The target was a DNA-binding helix-turn-helix protein, and the sequence shown may be one domain of it.

Target sequence: MSDFRIKDEQLKELGDYLKKVRESKDYSYGQVAAYTNLNKKEIFMLENGQKKKPNPFYLKALSAFYKIDLSKLYKIIGYMDNEGEMSDEIEDYKIDDEMLNLLKLLDVKSQKNILNEMVEKIEYIKLKNGDYKEAEALIQKTKEKIDEL

Starting binder, a 75-residue minibinder: SEEEELEEEEATLEAMNRDNVIRMVLGLVFMDIYKKRGDTRRYNIALQKWKKASSNVDLIEEFLAEVRAELAALQ

Computed backbone of the complex, before any changes:
């Protein structure tokens, strides 16, 4: 009747939590992969919310390695019953995600054009204000990555 | 098939790459906004978002090279 489908925000919450745990323990993806015998690429994709049906055995292995509560991981994505704890936390940068989603409504060529215009405007502002040198490396790398799209 | 799975992974990684490049640009935008406001805390958050997105792009390029090599080997 209804298909079980994990919402993108649940996948993001799971991924963000796992990433926070890994980084707090100062582990690389390679170290986690080596210790758990899991695939490094799969761990990366899981942390970024890109595994639409997270493998419960991956979560079990990660929870065992990190020594964190497996039931918490399952509750985040609905593999286990979750009785309504909500984070009322308001993050100052949630608007970034809304802007990302708006840009993704456009085709890739239009996204690329708009991104270039945004970076060029920032570059102009920094040059006008005399602040360019401190931002130069960030701006140039960002331009490079836009061009490679 | 193995080829179909790799092609899906490639497409996913490419989409993730575009997302992270967008986040790099937004990081620069918000760094500028918060610097103008004198909001050092939010400026540093935007900088960290830029760094995280930049690091993700570097890693995604590595994974794309691996997936594309595997696809070429199936020719």
């Amino acid at each position: 009747m209804s298909d079980f489908r994990i919402k993108d925000e649940q996948l993001k919450e799971l991924g963000d939590y796992l990433k926070k745990v890994r980084e707090s323990k100062d582990y690389s993806y390679g170290q986690v992969a080596a210790y758990t015998n899991l695939n490094k690429k799969e761990i990366f994709m899981l942390e970024n919310g890109q595994k639409k049906k997270p493998n419960p055995f991956y979560l079990k292995a990660l929870s065992a390695f990190y020594k964190i509560d497996l039931s918490k991981l399952y509750k985040i994505i609905g593999y286990m019953d979750n009785e309504g704890e909500m984070s009322d936390e308001i993050e100052d940068y949630k608007i970034d995600d809304e802007m990302l989603n708006l840009l993704k409504l456009l085709d890739v060529k239009s996204q690329k054009n708009i991104l270039n215009e945004m970076v060029e405007k920032i570059e102009y502002i920094k040059l006008k204000n005399g602040d360019y040198k401190e931002a130069e490396a960030l701006i140039q790398k960002t331009k490079e990555k836009i061009d490679e799209l | 098939s193995e080829e179909e799975e790799l092609e899906e992974e490639e497409a996913t990684l490419e989409a993730m790459n575009r997302d992270n490049v967008i986040r790099m640009v937004l990081g620069l935008v918000f760094m500028d906004i918060y610097k103008k406001r004198g909001d050092t805390r939010r400026y540093n958050i935007a900088l960290q978002k830029w760094k995280k997105a930049s690091s993700n792009v570097d890693l995604i390029e590595e994974f794309l090279a691996e997936v594309r090599a595997e696809l070429a080997a199936l020719q």

The structures and the outcomes below were all computed, not measured, and real binding could turn out differently.

The first mutant carried K35H, toward the end of the binder's helix 1, and K49L, in helix 2. By the model it was about as likely to bind as the starting design, so the start remained the incumbent, the design each new mutant was built on and judged against. K35 had formed salt bridges with the target's D131 and E134 while sitting near the like charge of K126; H35 made only slight contact with K126 and D131. K49 had both touched D96 and paired with its charge, and L49 kept the touch but not the pairing. Elsewhere, the binder's R23 picked up a salt bridge with D96, which may have offset part of the lost charge pairing.

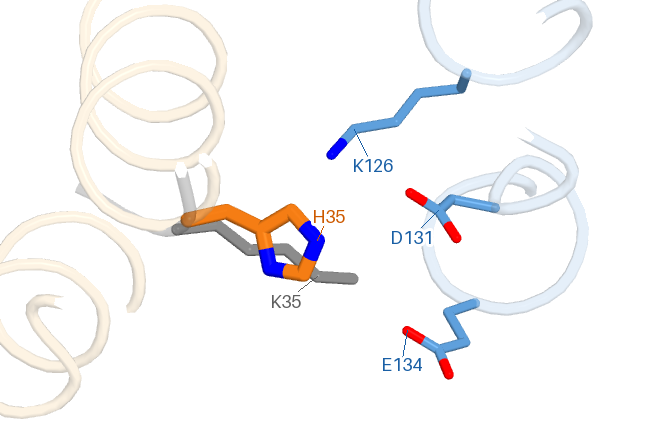
K35H in close-up, with the old side chain in gray, the new one in orange and the target's K126, D131 and E134 in blue. Dashes in these pictures mark polar contacts in a single prediction; the text goes by what most predictions agree on, which may be fewer bonds.

The next mutant combined I22M, in the middle of helix 1, with A46S, in helix 2. It was predicted to improve binding, and it became the incumbent. I22 had lain against the target's L100, L103 and L115, a greasy patch. M22 kept all three and also reached K104 and Q111. Position 46 had no lasting contact with the target as alanine or as serine. The likely reason for the gain is that methionine's longer, still hydrophobic side chain covered more of the patch, though the two edits were never separated. One small contact was lost, between the binder's F30 and the target's I95.

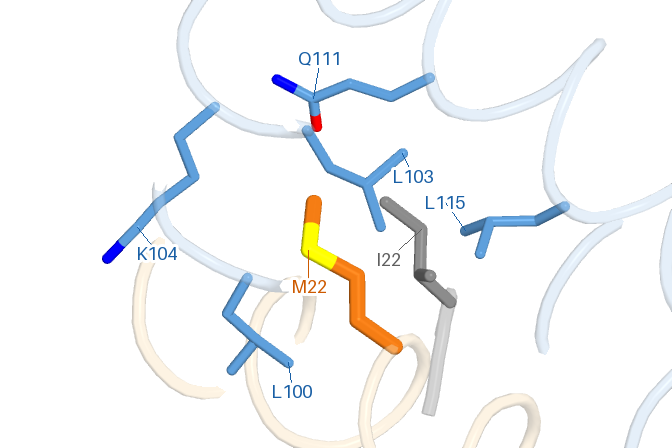
I22M beside the target's L100, L103, K104, Q111 and L115.

L26H, in helix 1, and W50S, in helix 2, were then made together on the new incumbent. This mutant ranked far worse and was dropped. L26 had rested against the target's M99. W50 had covered L138 and K141 and hydrogen-bonded to T142. With both replaced, the model could no longer place the binder with confidence, so the new side chains had no contacts worth reading. Both edits put a smaller or more polar group where a large hydrophobic one had been, which probably weakened the hold on the target, but the result doesn't show which mattered more.

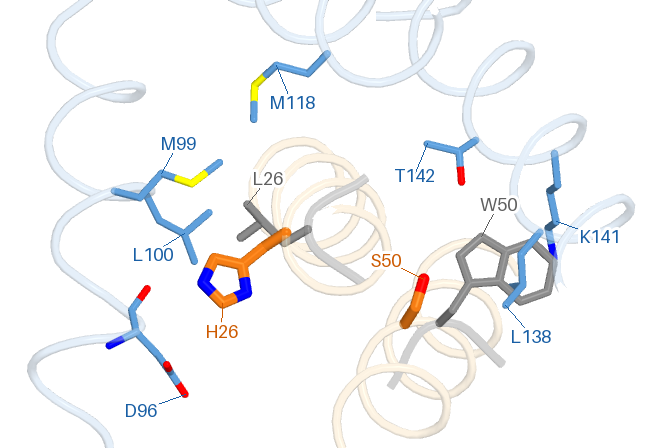
L26H and W50S, drawn with the target's D96, M99, L100, M118, L138, K141 and T142.

D19Q and V29M, both in helix 1, came next. The pair underperformed the incumbent in silico, and the incumbent stood. D19 had held a salt bridge with the target's K104; Q19 still lay against that lysine but, being neutral, could not pair with its charge. V29 had touched I122, whereas M29 turned up against M99 instead. The neighboring L28 also lost its contact with V119. The missing charge pair is a plausible part of the loss, but the shifted hydrophobic contacts may have contributed as well.

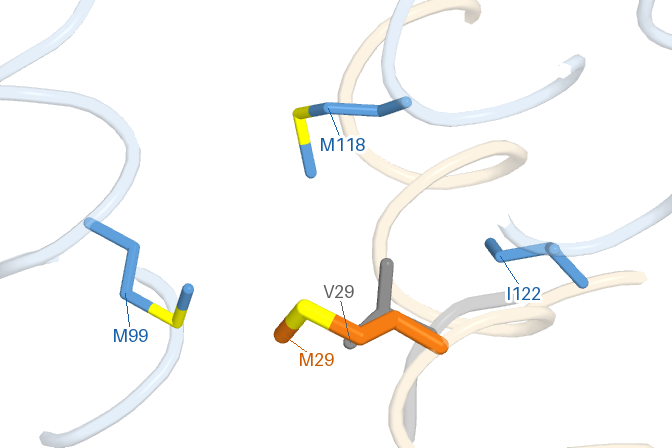
V29M, with the target's M99, M118 and I122.

Position 19 changed again in a mutant with R18M and D19A, adjacent residues in helix 1. Predicted binding was weaker than the incumbent's, which was kept. R18 had lain along the target's V108; M18 met Q111 and L149 instead, so that edit traded contacts rather than simply losing them. A19 gave up the salt bridge with K104 and was left with a faint contact to L100. The common thread with D19Q is that the negative charge facing K104 was gone, which probably hurt, although each time another edit came along with it.

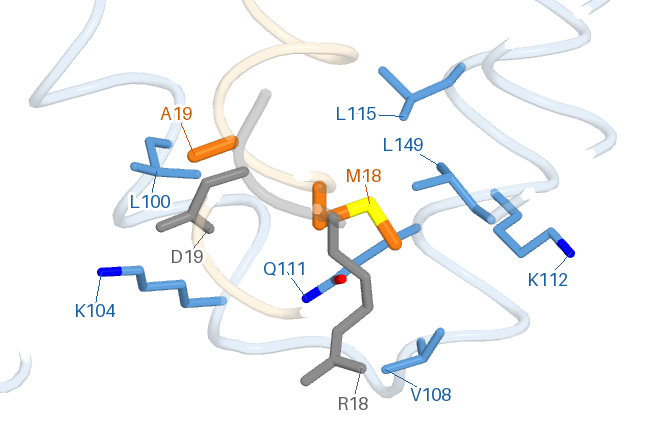
R18M and D19A, with the target's L100, K104, V108, Q111, K112, L115 and L149.

A15Q and M24S, both in helix 1, were tried together. The mutant ranked far worse, and the incumbent was unchanged. A15 had made no lasting contact, and Q15 managed only a slight one with the target's K104. M24 had covered K141, T142 and K145, while S24 was left with a trace of contact to T142. The binder's L28 also came away from V119 and I139, and a new salt bridge between the binder's D58 and the target's K145 did not make up for it. The small, polar serine probably left too little surface buried here, but A15Q was present too.

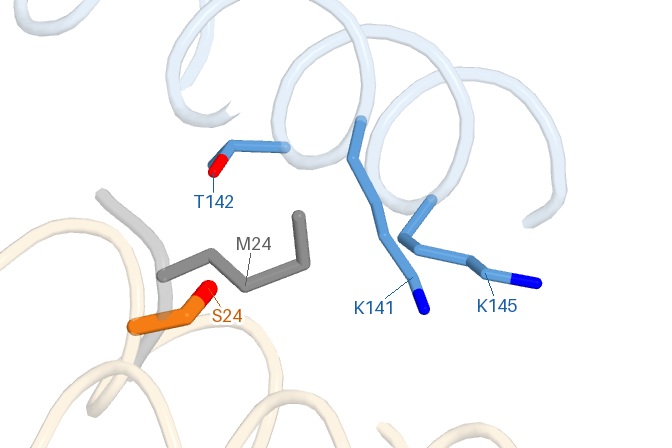
M24S, with the target's K141, T142 and K145.

The following mutant joined N17F, in helix 1, to N56R, in helix 2. It was predicted to improve binding by a large margin, and it became the incumbent. N17 had only brushed the target's L149; F17 lay against K145, E148 and L149. N56 had touched nothing lasting. R56 reached F4, Y79 and M80, paired its charge with D81 and hydrogen-bonded to the backbone of G78 and Y79. The binder also shifted on the target, which brought its E5 to N37 and its E8 to F57. Two idle positions had become working ones, which likely explains much of the gain, but it can't be divided between them.

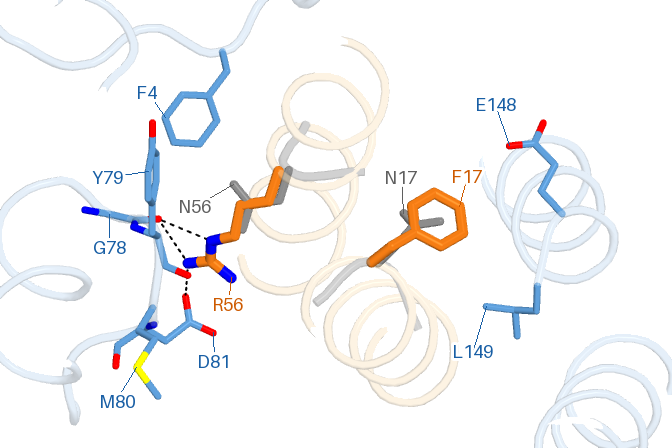
N56R and N17F, with the old binder laid onto the new pose and the target's F4, G78, Y79, M80, D81, E148 and L149 drawn.

On this new incumbent, E9V, near the start of helix 1, was paired with K35I, farther along the same helix. The mutant ranked worse and was set aside. E9 had hydrogen-bonded to the target's N55 and rested on F57; V9 kept F57 and added K60, but lost the hydrogen bond. I35 gave up the salt bridges with D131 and E134 and kept only a light contact with K126. The binder's E8 gained a salt bridge with K60, while E5 lost its hold on N37. Swapping two charged side chains for hydrophobic ones probably cost more polar pairing than the new contacts returned.

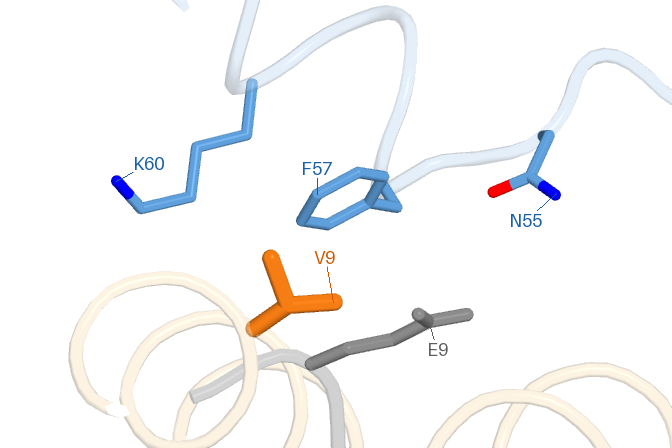
E9V, with the target's N55, F57 and K60.

R56E and F63M, both in helix 2, followed. The mutant was less likely to bind than the incumbent, by the model, so nothing was carried forward. R56 had paired with the target's D81, bonded to the backbone of G78 and Y79, and covered F4, Y79 and M80. E56 lost all of that; it paired with K51 but sat near the like charge of E42. F63 had lain on K53, N55 and P56, and M63 had only a passing contact with N39. Reversing the charge beside D81 probably hurt, and the lost aromatic contacts may have too.

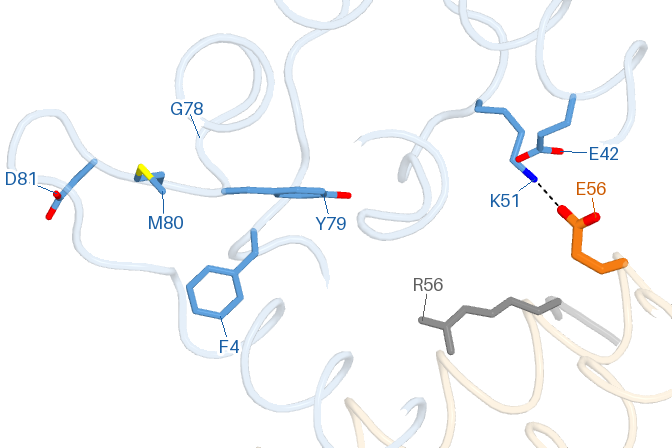
R56E, with the target's F4, E42, K51, G78, Y79, M80 and D81.

K49D and D58S, both in helix 2, made up the next mutant. Its predicted binding was far weaker, and the incumbent held. K49 had rested on the target's Y93 and paired with D96; D49 placed a negative charge near that same aspartate. D58 had formed a salt bridge with K141, and S58 was left with a slight contact there. The binder moved on the target, losing the contacts of E5 with N37 and E8 with F57. Repulsion at D96 together with a lost charge pair at K141 is the likeliest account.

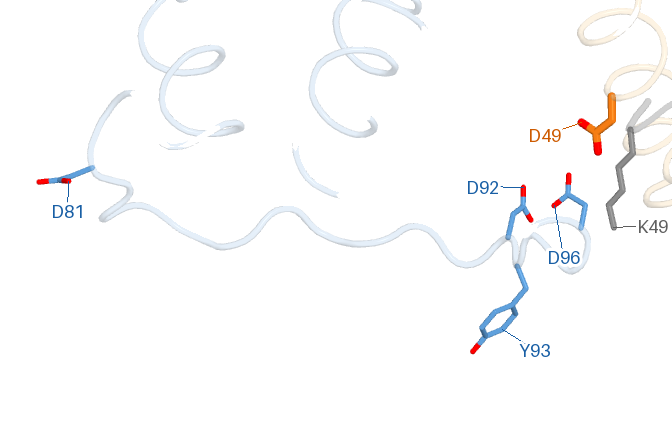
K49D, with the target's D81, D92, Y93 and D96.

Two conservative edits came next: M24I in helix 1 and L59I in helix 2. The pair ranked worse than the incumbent and was not kept. I24 still met the target's T142 and K145 but no longer K141. I59 kept F4 and Y79 but lost K53. Farther away, F17 let go of K145, M22 let go of Q111, and K35 lost its salt bridge with D131, while the binder's R41 gained one with D92. The new side chains were just as hydrophobic, so the loss is only partly explained, perhaps by these small retreats in contact.

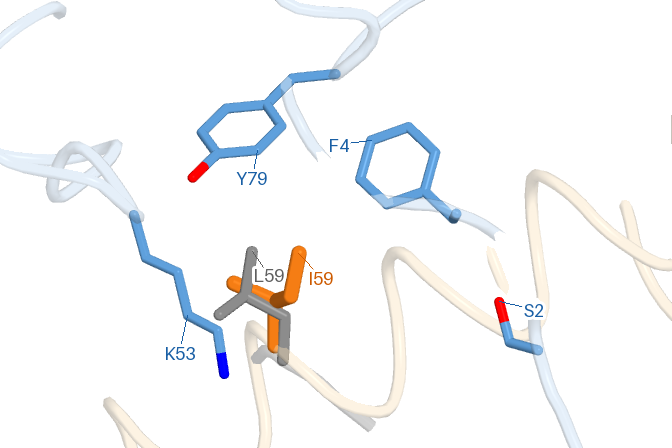
L59I, with the target's S2, F4, K53 and Y79.

K49R and F63Y, both in helix 2, were combined. This mutant was predicted to impair binding, and the incumbent stayed. On paper little was lost: R49 kept Y93 and the salt bridge with D96, and added D92. Y63 kept the target's N55 and P56, and exchanged its contact with K53 for hydrogen bonds to the backbone of K53 and P54. Charge was preserved at one position and an aromatic ring at the other. The contacts don't explain the poorer ranking.

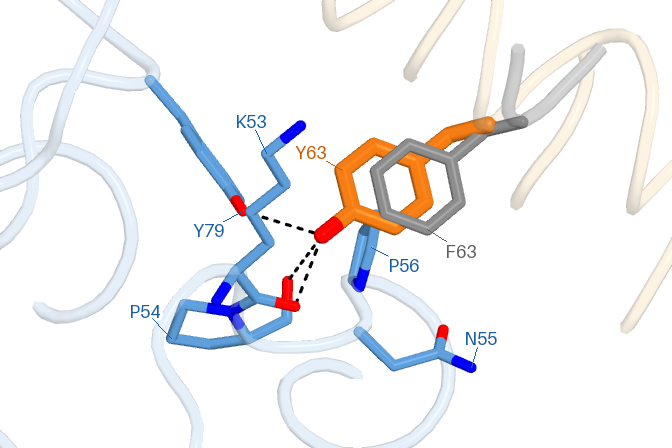
F63Y, with the target's K53, P54, N55, P56 and Y79.

L26K, in helix 1, was joined by K49F, in helix 2. The mutant underperformed in silico, and the incumbent was retained. L26 had lain against the target's D96 and M99; K26 formed a salt bridge with D97 and touched L100 instead. K49 had met Y93 and paired with D96, while F49 moved to M86. The binder's F30 also lost M99, and K35 lost its salt bridge with D131. One charge pair was gained as others disappeared, and a hydrophobic contact with M99 went too, which together may account for the result.

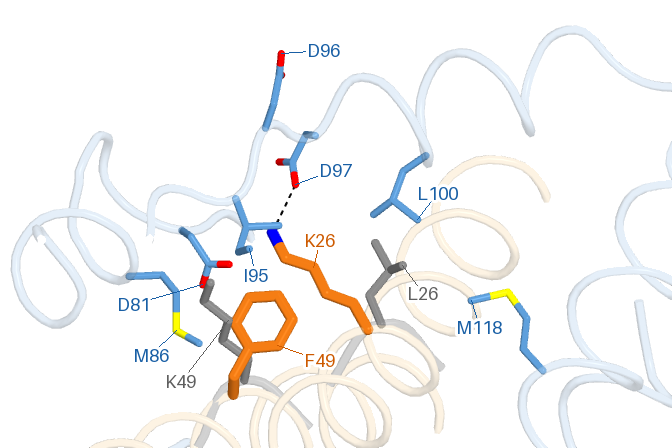
L26K and K49F, with the target's D81, M86, I95, D96, D97, L100 and M118.

M24L, in helix 1, was then paired with F63Y, in helix 2. Predicted binding was weaker, and the incumbent remained. L24 kept the target's T142 and K145 but lost K141, just as isoleucine had. Y63 this time made no lasting contact at all, unlike the same edit beside K49R. E5 also lost N37, and E8 lost F57. The empty place at position 63 probably contributed, though the leucine can't be ruled out.

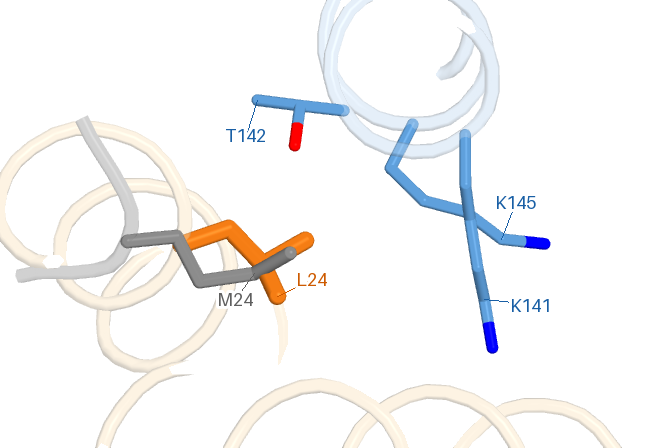
M24L, with the target's K141, T142 and K145.

M24W, in helix 1, and F63Q, in helix 2, revisited the same two positions. The mutant ranked far worse and was discarded. W24 kept the target's K141, T142 and K145 and even added a hydrogen bond to T142. Q63 held on to K53 and bonded to Y79, but lost N55 and P56. Near the start of helix 1, E5 moved from N37 to Y58, and E9 swapped F57 for N55. Replacing an aromatic side chain with a polar one may have cost something at position 63, but the contacts don't account for so large a drop.

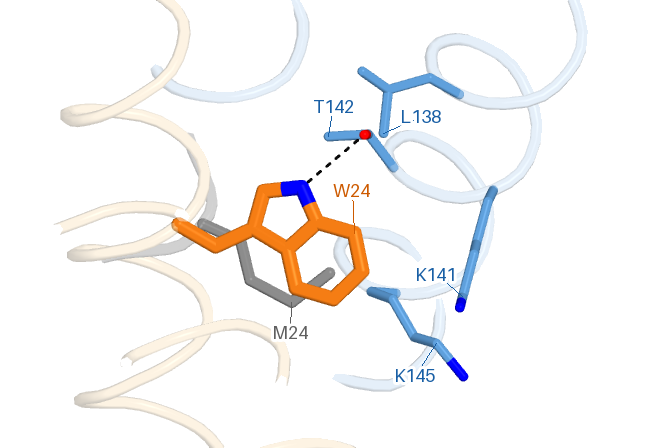
M24W, with the target's L138, K141, T142 and K145.

E8Q, near the start of helix 1, was tested with E62I, in helix 2. The pair was less likely to bind than the incumbent, by the model, and was rejected. E8 had rested on the target's F57, and Q8 had no lasting contact. E62 had touched M1 and formed a salt bridge with K53; I62 reached nothing. E5 lost N37 and E9 lost its hydrogen bond to N55, with only a new contact between the binder's M16 and N37 in return. A neutral isoleucine can't pair with a lysine, which is probably part of the cost.

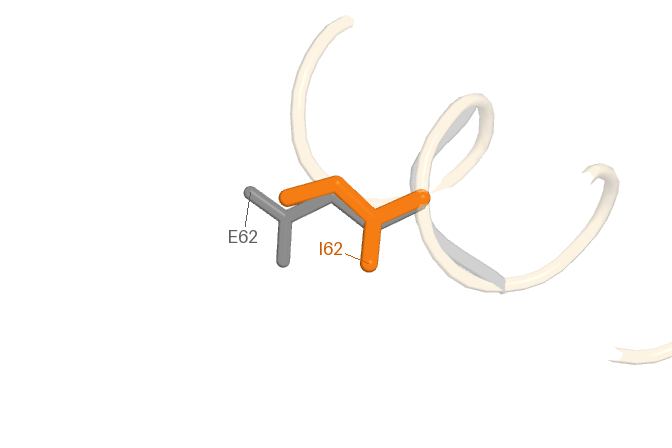
E62I, with the old binder laid onto the new pose and no target residue close enough to be drawn.

The best design overall was therefore the mutant that added N17F and N56R to I22M and A46S. It ranked far better than the starting binder, and its modelled interface was confident.

Final binder: SEEEELEEEEATLEAMFRDNVMRMVLGLVFMDIYKKRGDTRRYNISLQKWKKASSRVDLIEEFLAEVRAELAALQ

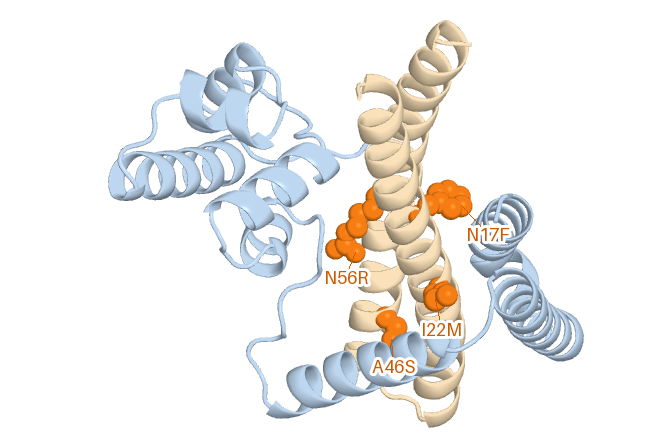
The whole final complex, with the target in pale blue, the binder in pale orange and the side chains that differ from the start as orange spheres.

What the predictions favored was a hydrophobic face along helix 1, ringed by charges matched to the target's. At its center, M22 lay on L100, L103 and L115, with V25, L26 and L28 nearby; a long, flexible, greasy side chain suited position 22. Position 24 favored methionine: serine, isoleucine, leucine and tryptophan all appeared in weaker mutants, each alongside another edit. F17, against K145, E148 and L149, and R56, beside D81 and Y79, arrived together with the largest gain, so both are worth keeping.

Position 63 favored phenylalanine over methionine, tyrosine and glutamine, again never tested alone. Position 19 favored a negative charge facing K104, and D58 and E62 similarly faced K141 and K53. Position 49 favored lysine near D96 once the binder had shifted, though leucine had been tolerated earlier and even arginine did not help. K35 was similar: histidine did no harm early on, while isoleucine appeared in a weaker mutant later.

The things to avoid, by these predictions, were negative charge at position 49 near D96 or at position 56 near D81, small polar residues at 24 and 50, and polar or charged replacements for L26. Keeping the same contacts was no guarantee either, as K49R with F63Y showed.